Our target is a DUF4262 domain-containing protein from Pseudomonadota: MAISKEQRRENDERVKADIAEYGCHVISVFDPEGKEPTFSYSVGIQESCGAPEAIVIGVRPELGHAMINEYKDQVRRNGRFARGVLYSGFLEGFSIYVEPAKPSRLTEYTLGCDRHYKGKSYEVVQLIYPTTSGIWPWQAGASEWFKTNQRMLGRVRPNRP

Our starting design is a 66-residue minibinder: KKPRFVITFSQNKTFSSKELMKLFLEEEEFFEDKPPSGLERILEALKEFGSGNFTIHIIEYDDDFE

Folding the sequences together gives this model.
């Protein structure tokens, strides 16, 4: 089912208004059959802040909305994130990685950015979170659900501490 | 080719550390091989945040630009 031209126009105006007033717009995508993981991503952080857009995969839209807005706020305060570094402030008591996503793996994900930037290039980073037990998706202790639910979009290798 | 369900929250919506931890702990429960359906996730959002704090619409992206 395709949306109407009117609905597309309203969505475009909402995106522009959010970027102008708040520095970004956040889109969360569900699969109603539950076969694909839920994901959330920003539109406009590169335009407003000069930093990559953010995506988070496998969390509820509420959590994705909060994490992406925290990313934007931290970018505004501290500038760009470095890969392979653990950052705090997103989830109390837990750290995250912020890792570049490969453009070839963004097909079917950041479609709202494709529409907003209209052929201009943009960068995306993935916000990567552990389980509450501190297990990362690439670790042997991660359940099969957690590994598939938080699909890696970039090169993320567990570096030795 | 399935339609995509999209949800957006009002950008002035914020969550406290306590709220975020509650949501994160609830996500851990979903890590145990029993994912809720997309409809259940939509209903949870409506229950928790009310209809005035977000929009839900269906987007199908075959061609991103007109």
């Amino acid at each position: 089912m395709a949306i109407s031209k009117e609905q597309r126009r309203e969505n475009d105006e909402r995106v522009k208004a959010d970027i102008a007033e708040y520095g970004c717009h956040v889109i969360s995508v569900f699969d109603p059959e539950g076969k694909e993981p839920t994901f959330s991503y920003s539109v406009g952080i590169q335009e407003s802040c000069g930093a990559p857009e953010a995506i988070v995969i496998g969390v509820r839209p509420e959590l994705g909305h909060a994490m992406i807005n925290e990313y934007k706020d931290q970018v505004r305060r501290n500038g760009r994130f470095a890969r392979g570094v653990l950052y705090s402030g997103f989830l109390e008591g837990f750290s995250i990685y912020v890792e570049p996503a490969k453009p070839s793996r963004l097909t079917e994900y950041t479609l709202g950015c494709d529409r907003h930037y209209k052929g201009k290039s943009y960068e995306v980073v993935q916000l990567i979170y552990p389980t509450t037990s501190g297990i990362w998706p690439w670790q042997a202790g991660a359940s099969e659900w957690f590994k598939t639910n938080q699909r890696m979009l970039g090169r993320v290798r567990p570096n030795r501490p | 080719k399935k339609p995509r369900f999209v949800i957006t929250f009002s950008q002035n919506k914020t969550f406290s550390s306590k709220e975020l931890m509650k949501l994160f702990l609830e996500e851990e429960e979903f890590f145990e091989d029993k994912p809720p359906s997309g409809l259940e996730r939509i209903l949870e959002a409506l229950k928790e945040f009310g209809s005035g704090n977000f929009t839900i619409h269906i987007i199908e992206y075959d061609d991103d630009f007109e």

The site takes in a target strand from His25 to Phe30, a helix bearing Pro61, Leu63 and His65, loops around Phe94 and Thr132, and the basic residues Arg8 and Arg115. Every structure and binding outcome here is computed rather than measured. Each variant modifies the best binder so far, which we call the template.

We begin with tryptophan in place of Leu23, in the binder's first helix. The starting design has no reliable placement on the target, so we cannot say what the leucine touches. With tryptophan, the modelled complex seems more loosely bound. Its placement is uncertain too, leaving no contacts to explain why.

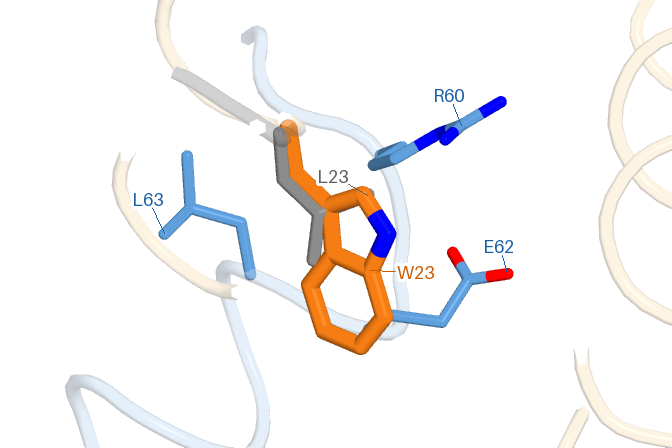
Tryptophan (orange) in place of Leu23 (gray), with target Arg60, Glu62 and Leu63 in blue. In every panel, a dashed line is a polar contact in that particular model; only those that persist from model to model count as bonds in the text.

Next comes arginine in place of Glu66, reversing the side-chain charge at the binder's tail, whose partners are unknown. This is predicted to hurt binding, and no clear binding mode emerges.

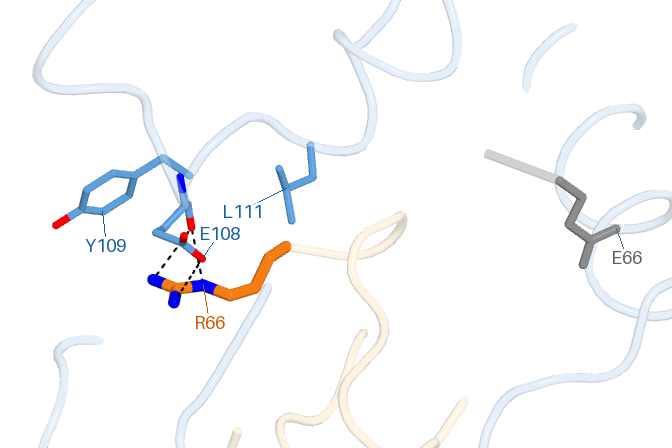
Arginine in place of Glu66, with target Glu108, Tyr109 and Leu111, the old binder overlaid on the new pose.

Now take tryptophan in place of Phe9 in the first strand, with methionine in place of Phe24 and tyrosine in place of Glu28 in the first helix. Together they are expected to leave the binder holding less tightly. Neither structure is trustworthy, and we cannot apportion blame.

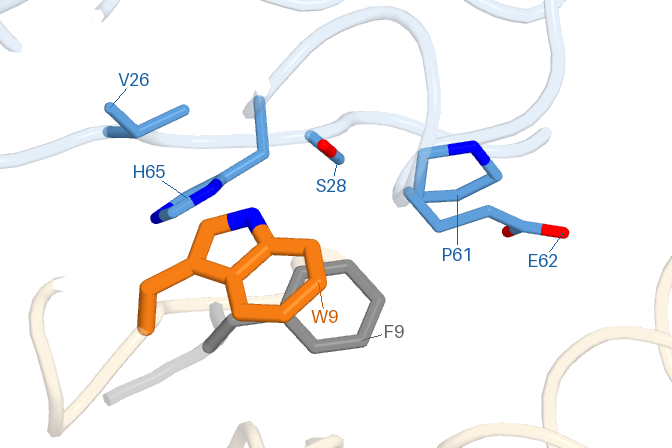
Tryptophan in place of Phe9, with target Val26, Ser28, Pro61, Glu62 and His65.

Asparagine in place of Gln11 keeps a loop's amide but shortens its reach. The prediction is a binder likely looser than the template, still without a dependable pose to interpret.

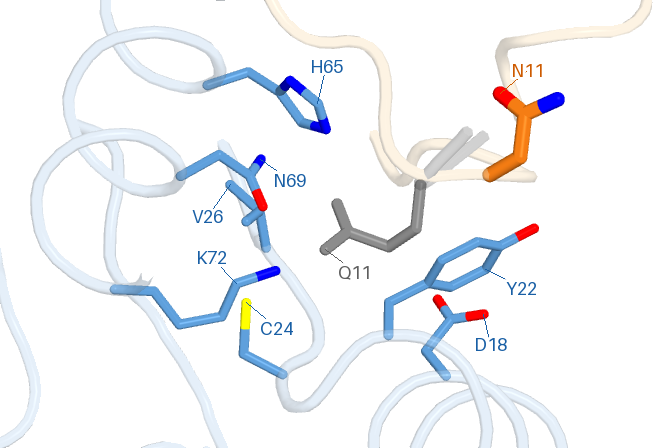
Asparagine in place of Gln11, with target Asp18, Tyr22, Cys24 and Asn69.

Asparagine in place of Asp64 removes a negative charge from the tail. The computed verdict is essentially unchanged binding. With placement unresolved, that says little about the charge, and we keep the starting design.

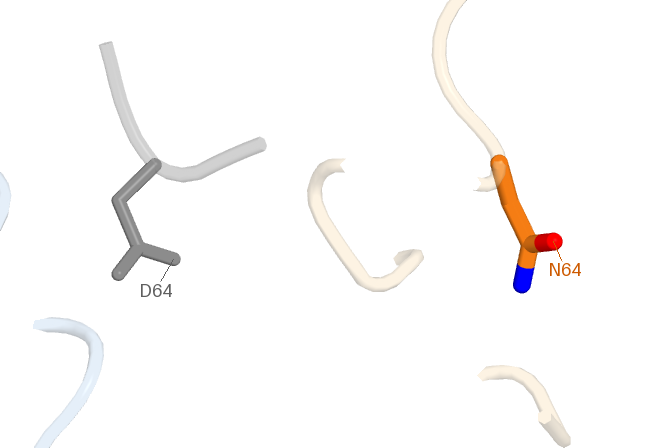
Asparagine in place of Asp64, the old binder overlaid on the new pose, with no target residue near enough to draw.

Consider histidine in place of Ile7, in the first strand, plus leucine in place of Tyr61, in the tail. With this pair, the predicted complex seems looser. Again the geometry is too uncertain to supply a reason.

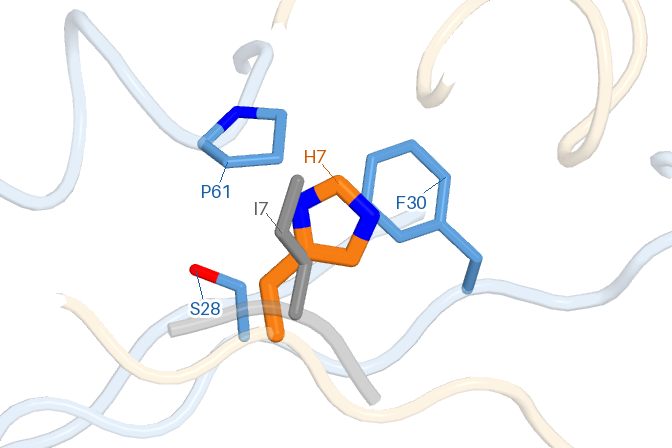
Histidine in place of Ile7, with target Ser28, Phe30 and Pro61.

Phenylalanine in place of Lys13 puts a ring in the loop after the first strand, where the lysine has no established partner. In the model, it seems to help binding. The binder now takes a credible pose, with the backbone of its Phe13 hydrogen-bonding to target His65. A backbone bond needs no ring, so the benefit may be indirect, perhaps through loop shape. This becomes the template.

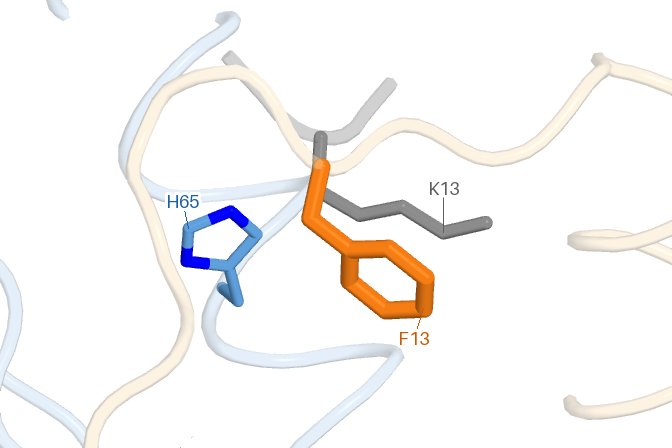
Phenylalanine in place of Lys13, with target His65.

The next variant has tyrosine in place of Phe24 and lysines in place of Glu60 and Asp63. Binder Phe24 nestles among target Leu63, Leu91, Phe94, Tyr129 and Thr132. Glu60, in the binder's second strand, touches target Ala2, while Asp63 in its tail forms a salt bridge with target Arg8. We expect from the computation that this variant binds less tightly. The pose becomes uncertain. A lysine facing target Arg8 could be repelled, but this combination isolates no cause.

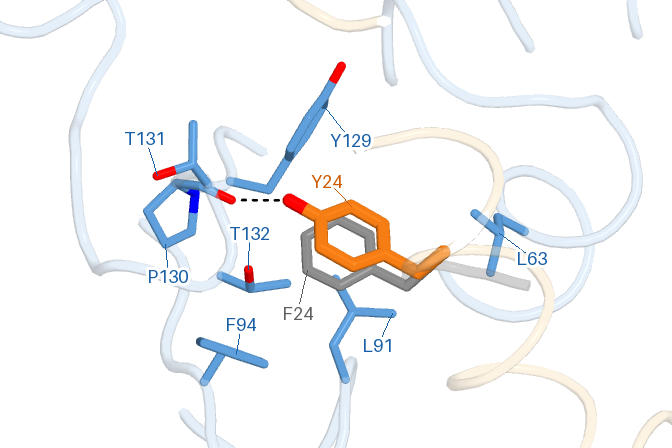
Tyrosine in place of Phe24, with target Leu63, Leu91, Phe94 and Tyr129.

Now we have serine in place of Ile7 and histidine in place of Gln11. The isoleucine pairs backbones with target Ser28 and rests against it and Pro61. The glutamine lies against target Asp18 and Tyr22, hydrogen-bonding to Asn69 and the Cys24 backbone. This binder is predicted to be far looser than the template. It has no settled position, plausibly because serine offers little hydrophobic surface, histidine cannot reproduce the amide's bonds, or both.

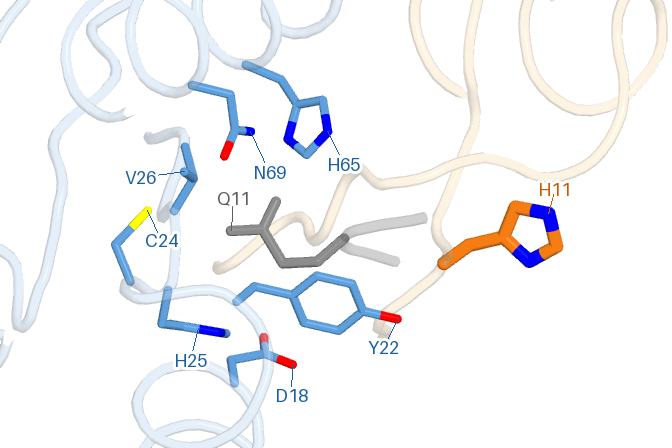
Histidine in place of Gln11, overlaid on the template's pose, with target Asp18, Tyr22, Cys24 and Asn69.

Arginine in place of Glu32 comes with glycine in place of Ile58. The loop glutamate only grazes target Ser143, and the isoleucine, in the second strand, meets target Met1. The predicted verdict is greatly reduced binding, with no reliable pose. Glycine may destabilize that strand, though the charge reversal could also contribute.

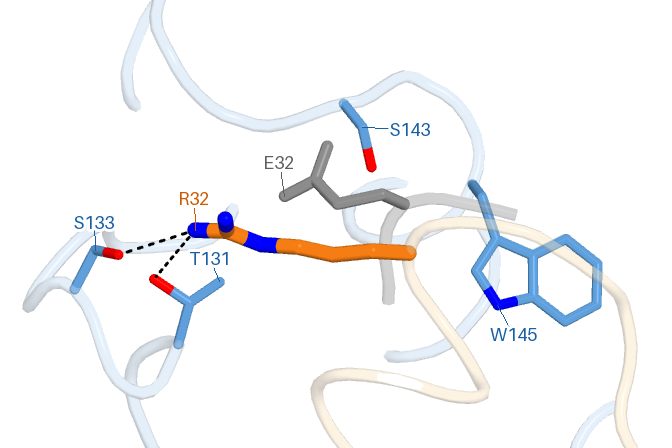
Arginine in place of Glu32, with target Thr131, Ser133, Ser143 and Trp145.

What about lysine in place of Glu60 alone, at the contact with target Ala2? The modelled complex seems far more loosely bound, and its arrangement becomes doubtful. That modest contact hardly explains the loss, so perhaps the negative charge matters more broadly. This substitution could account for the earlier setback that included it.

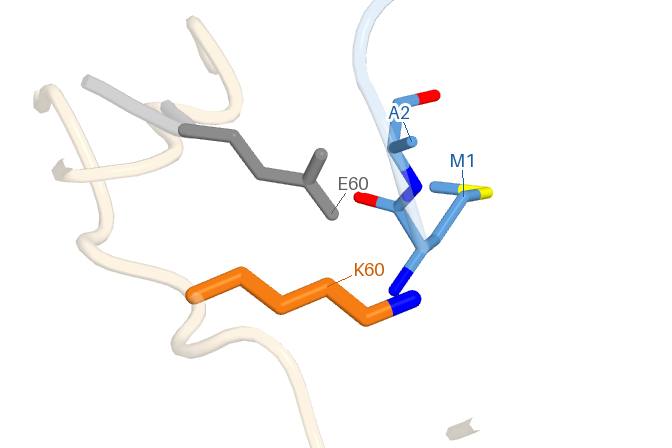
Lysine in place of Glu60, overlaid on the template's pose, with target Met1 and Ala2.

Next are isoleucine in place of Pro3, serine in place of Phe31 and lysine in place of Glu48. The proline, in the first strand, and the glutamate, in the second helix, have no consistent target partner. The loop phenylalanine touches target Tyr129, Thr131, Trp145 and Phe146, and its backbone bonds to Ser143. Together, the substitutions are predicted to help binding, and all enter the template.

The serine retains only target Trp145, and the isoleucine brushes target Asp31 and Pro32. Binder Lys2 gains a salt bridge with target Glu108, binder Arg4 shifts toward target Asp31, and binder Phe13 loses its hydrogen bond. Removing proline may free the strand to adjust, but no substitution earns individual credit.

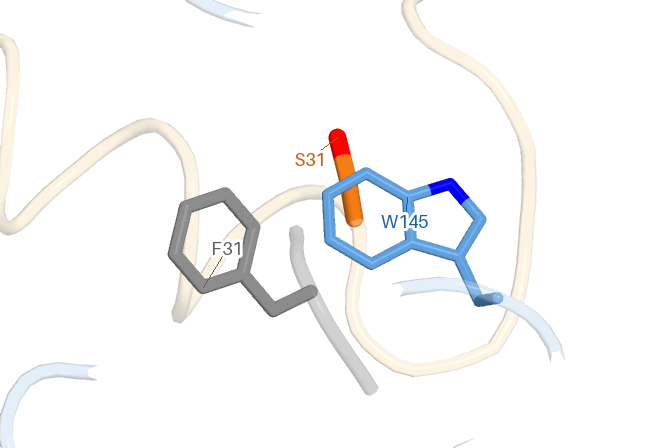
Serine in place of Phe31, with target Trp145, the old binder overlaid on the new pose.

Glycine in place of Phe5 removes a first-strand ring that lies against target Phe30 and Pro32, at a position that pairs backbones with Phe30. By the prediction, this probably leaves the binder holding more tightly. The backbone bond survives. Binder Ile7 and Leu39 now reach target Phe30, and Leu39 gains a backbone bond with target Pro32. The ring may have been obstructing a closer fit. We carry the glycine forward.

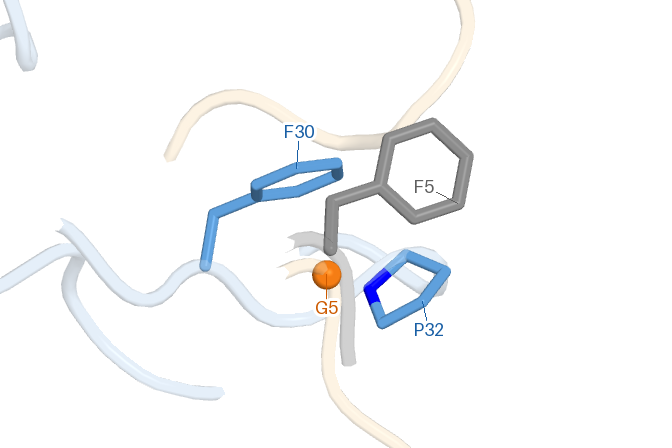
Glycine in place of Phe5, with target Phe30 and Pro32.

Aspartate in place of Tyr61 changes a tail residue that touches target Val29, Phe39 and Leu111 and hydrogen-bonds to Tyr41 and the Tyr109 backbone. Computed binding is likely on par with the template, which stays. Those contacts disappear, and the aspartate sits near the like charge of target Glu108. Gains elsewhere, including a bond from binder Ser17 to target Glu92, may compensate.

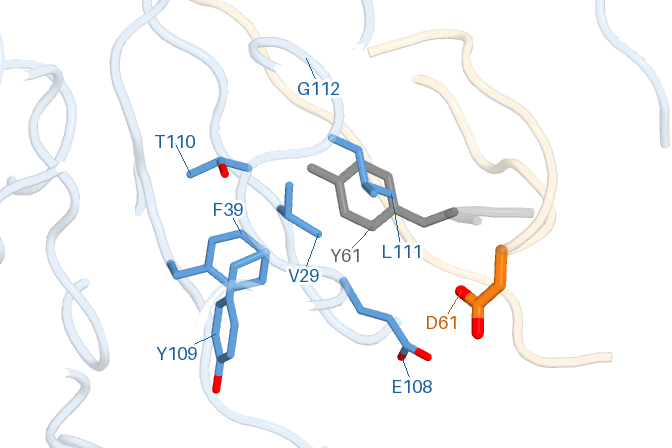
Aspartate in place of Tyr61, with target Val29, Phe39, Glu108 and Leu111.

Tyrosine in place of Phe24 returns, now with serine in place of Glu66. The phenylalanine occupies the patch around target Leu63, Leu91 and Phe94. The glutamate sits near target Asp114, its backbone bonded to target Arg115. The modelled verdict is improved binding, and we keep both.

The tyrosine preserves most of the packing and adds a hydrogen bond to the target's Pro130 backbone, while the serine's backbone bonds to target Tyr41. A satisfied hydroxyl, relief of charge repulsion, or both could explain the gain. Tyrosine's earlier showing may therefore reflect the accompanying lysines.

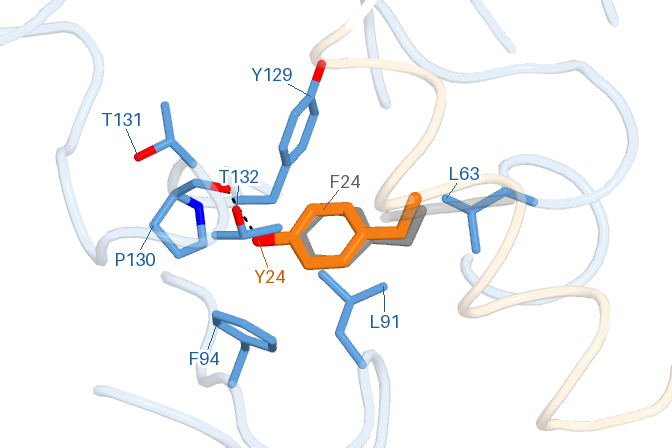
Tyrosine in place of Phe24, with target Leu63, Leu91, Phe94, Pro130 and Thr132.

Leucine in place of Phe15 trims a loop residue resting on target Glu62 and His65. With leucine, the predicted complex seems about as tightly bound. It touches only Glu62, but binder Phe13 regains its bond to target His65, perhaps offsetting the loss. The template stays.

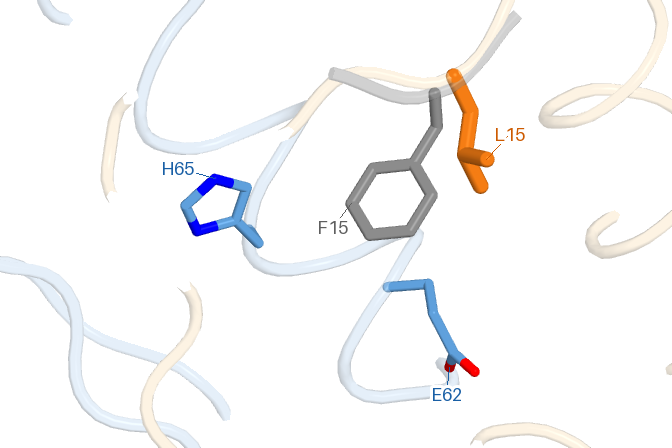
Leucine in place of Phe15, with target Glu62 and His65.

Our best design thus carries Ile3, Gly5, Phe13, Tyr24, Ser31, Lys48 and Ser66. It has a confidently modelled interface and is predicted to bind far better than the start: KKIRGVITFSQNFTFSSKELMKLYLEEEEFSEDKPPSGLERILEALKKFGSGNFTIHIIEYDDDFS

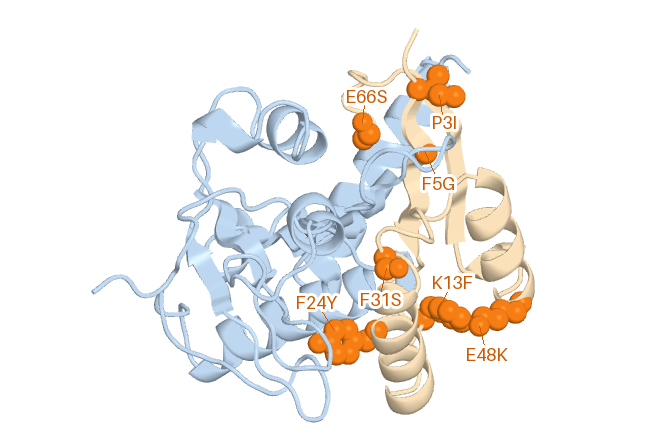
The final complex, with the target pale blue, the binder pale orange and side chains that differ from the start as orange spheres.

So what does this target want? The predictions favor a binder strand pairing with target Ser28 and Phe30, with glycine at binder position 5 and hydrophobic Ile7 and Leu39 packing around it. They favor keeping the amide of binder Gln11, and phenylalanine over lysine at 13. In the binder's first helix, Leu20, Met21 and Tyr24 cover the target's hydrophobic patch, with the tyrosine also bonding to backbone. In the favored tail, binder Asp63 and Asp64 meet target Arg8, Asp64 also reaches target Arg115, and position 66 is small and neutral. The rings at binder positions 15, 31 and 61 appear dispensable.

The predictions argue most clearly against lysine at binder position 60, and also against a bulky ring at 5. More tentatively, since these changes come in combinations, they discourage polar residues at 7, histidine at 11, and arginine at 32 together with glycine at 58.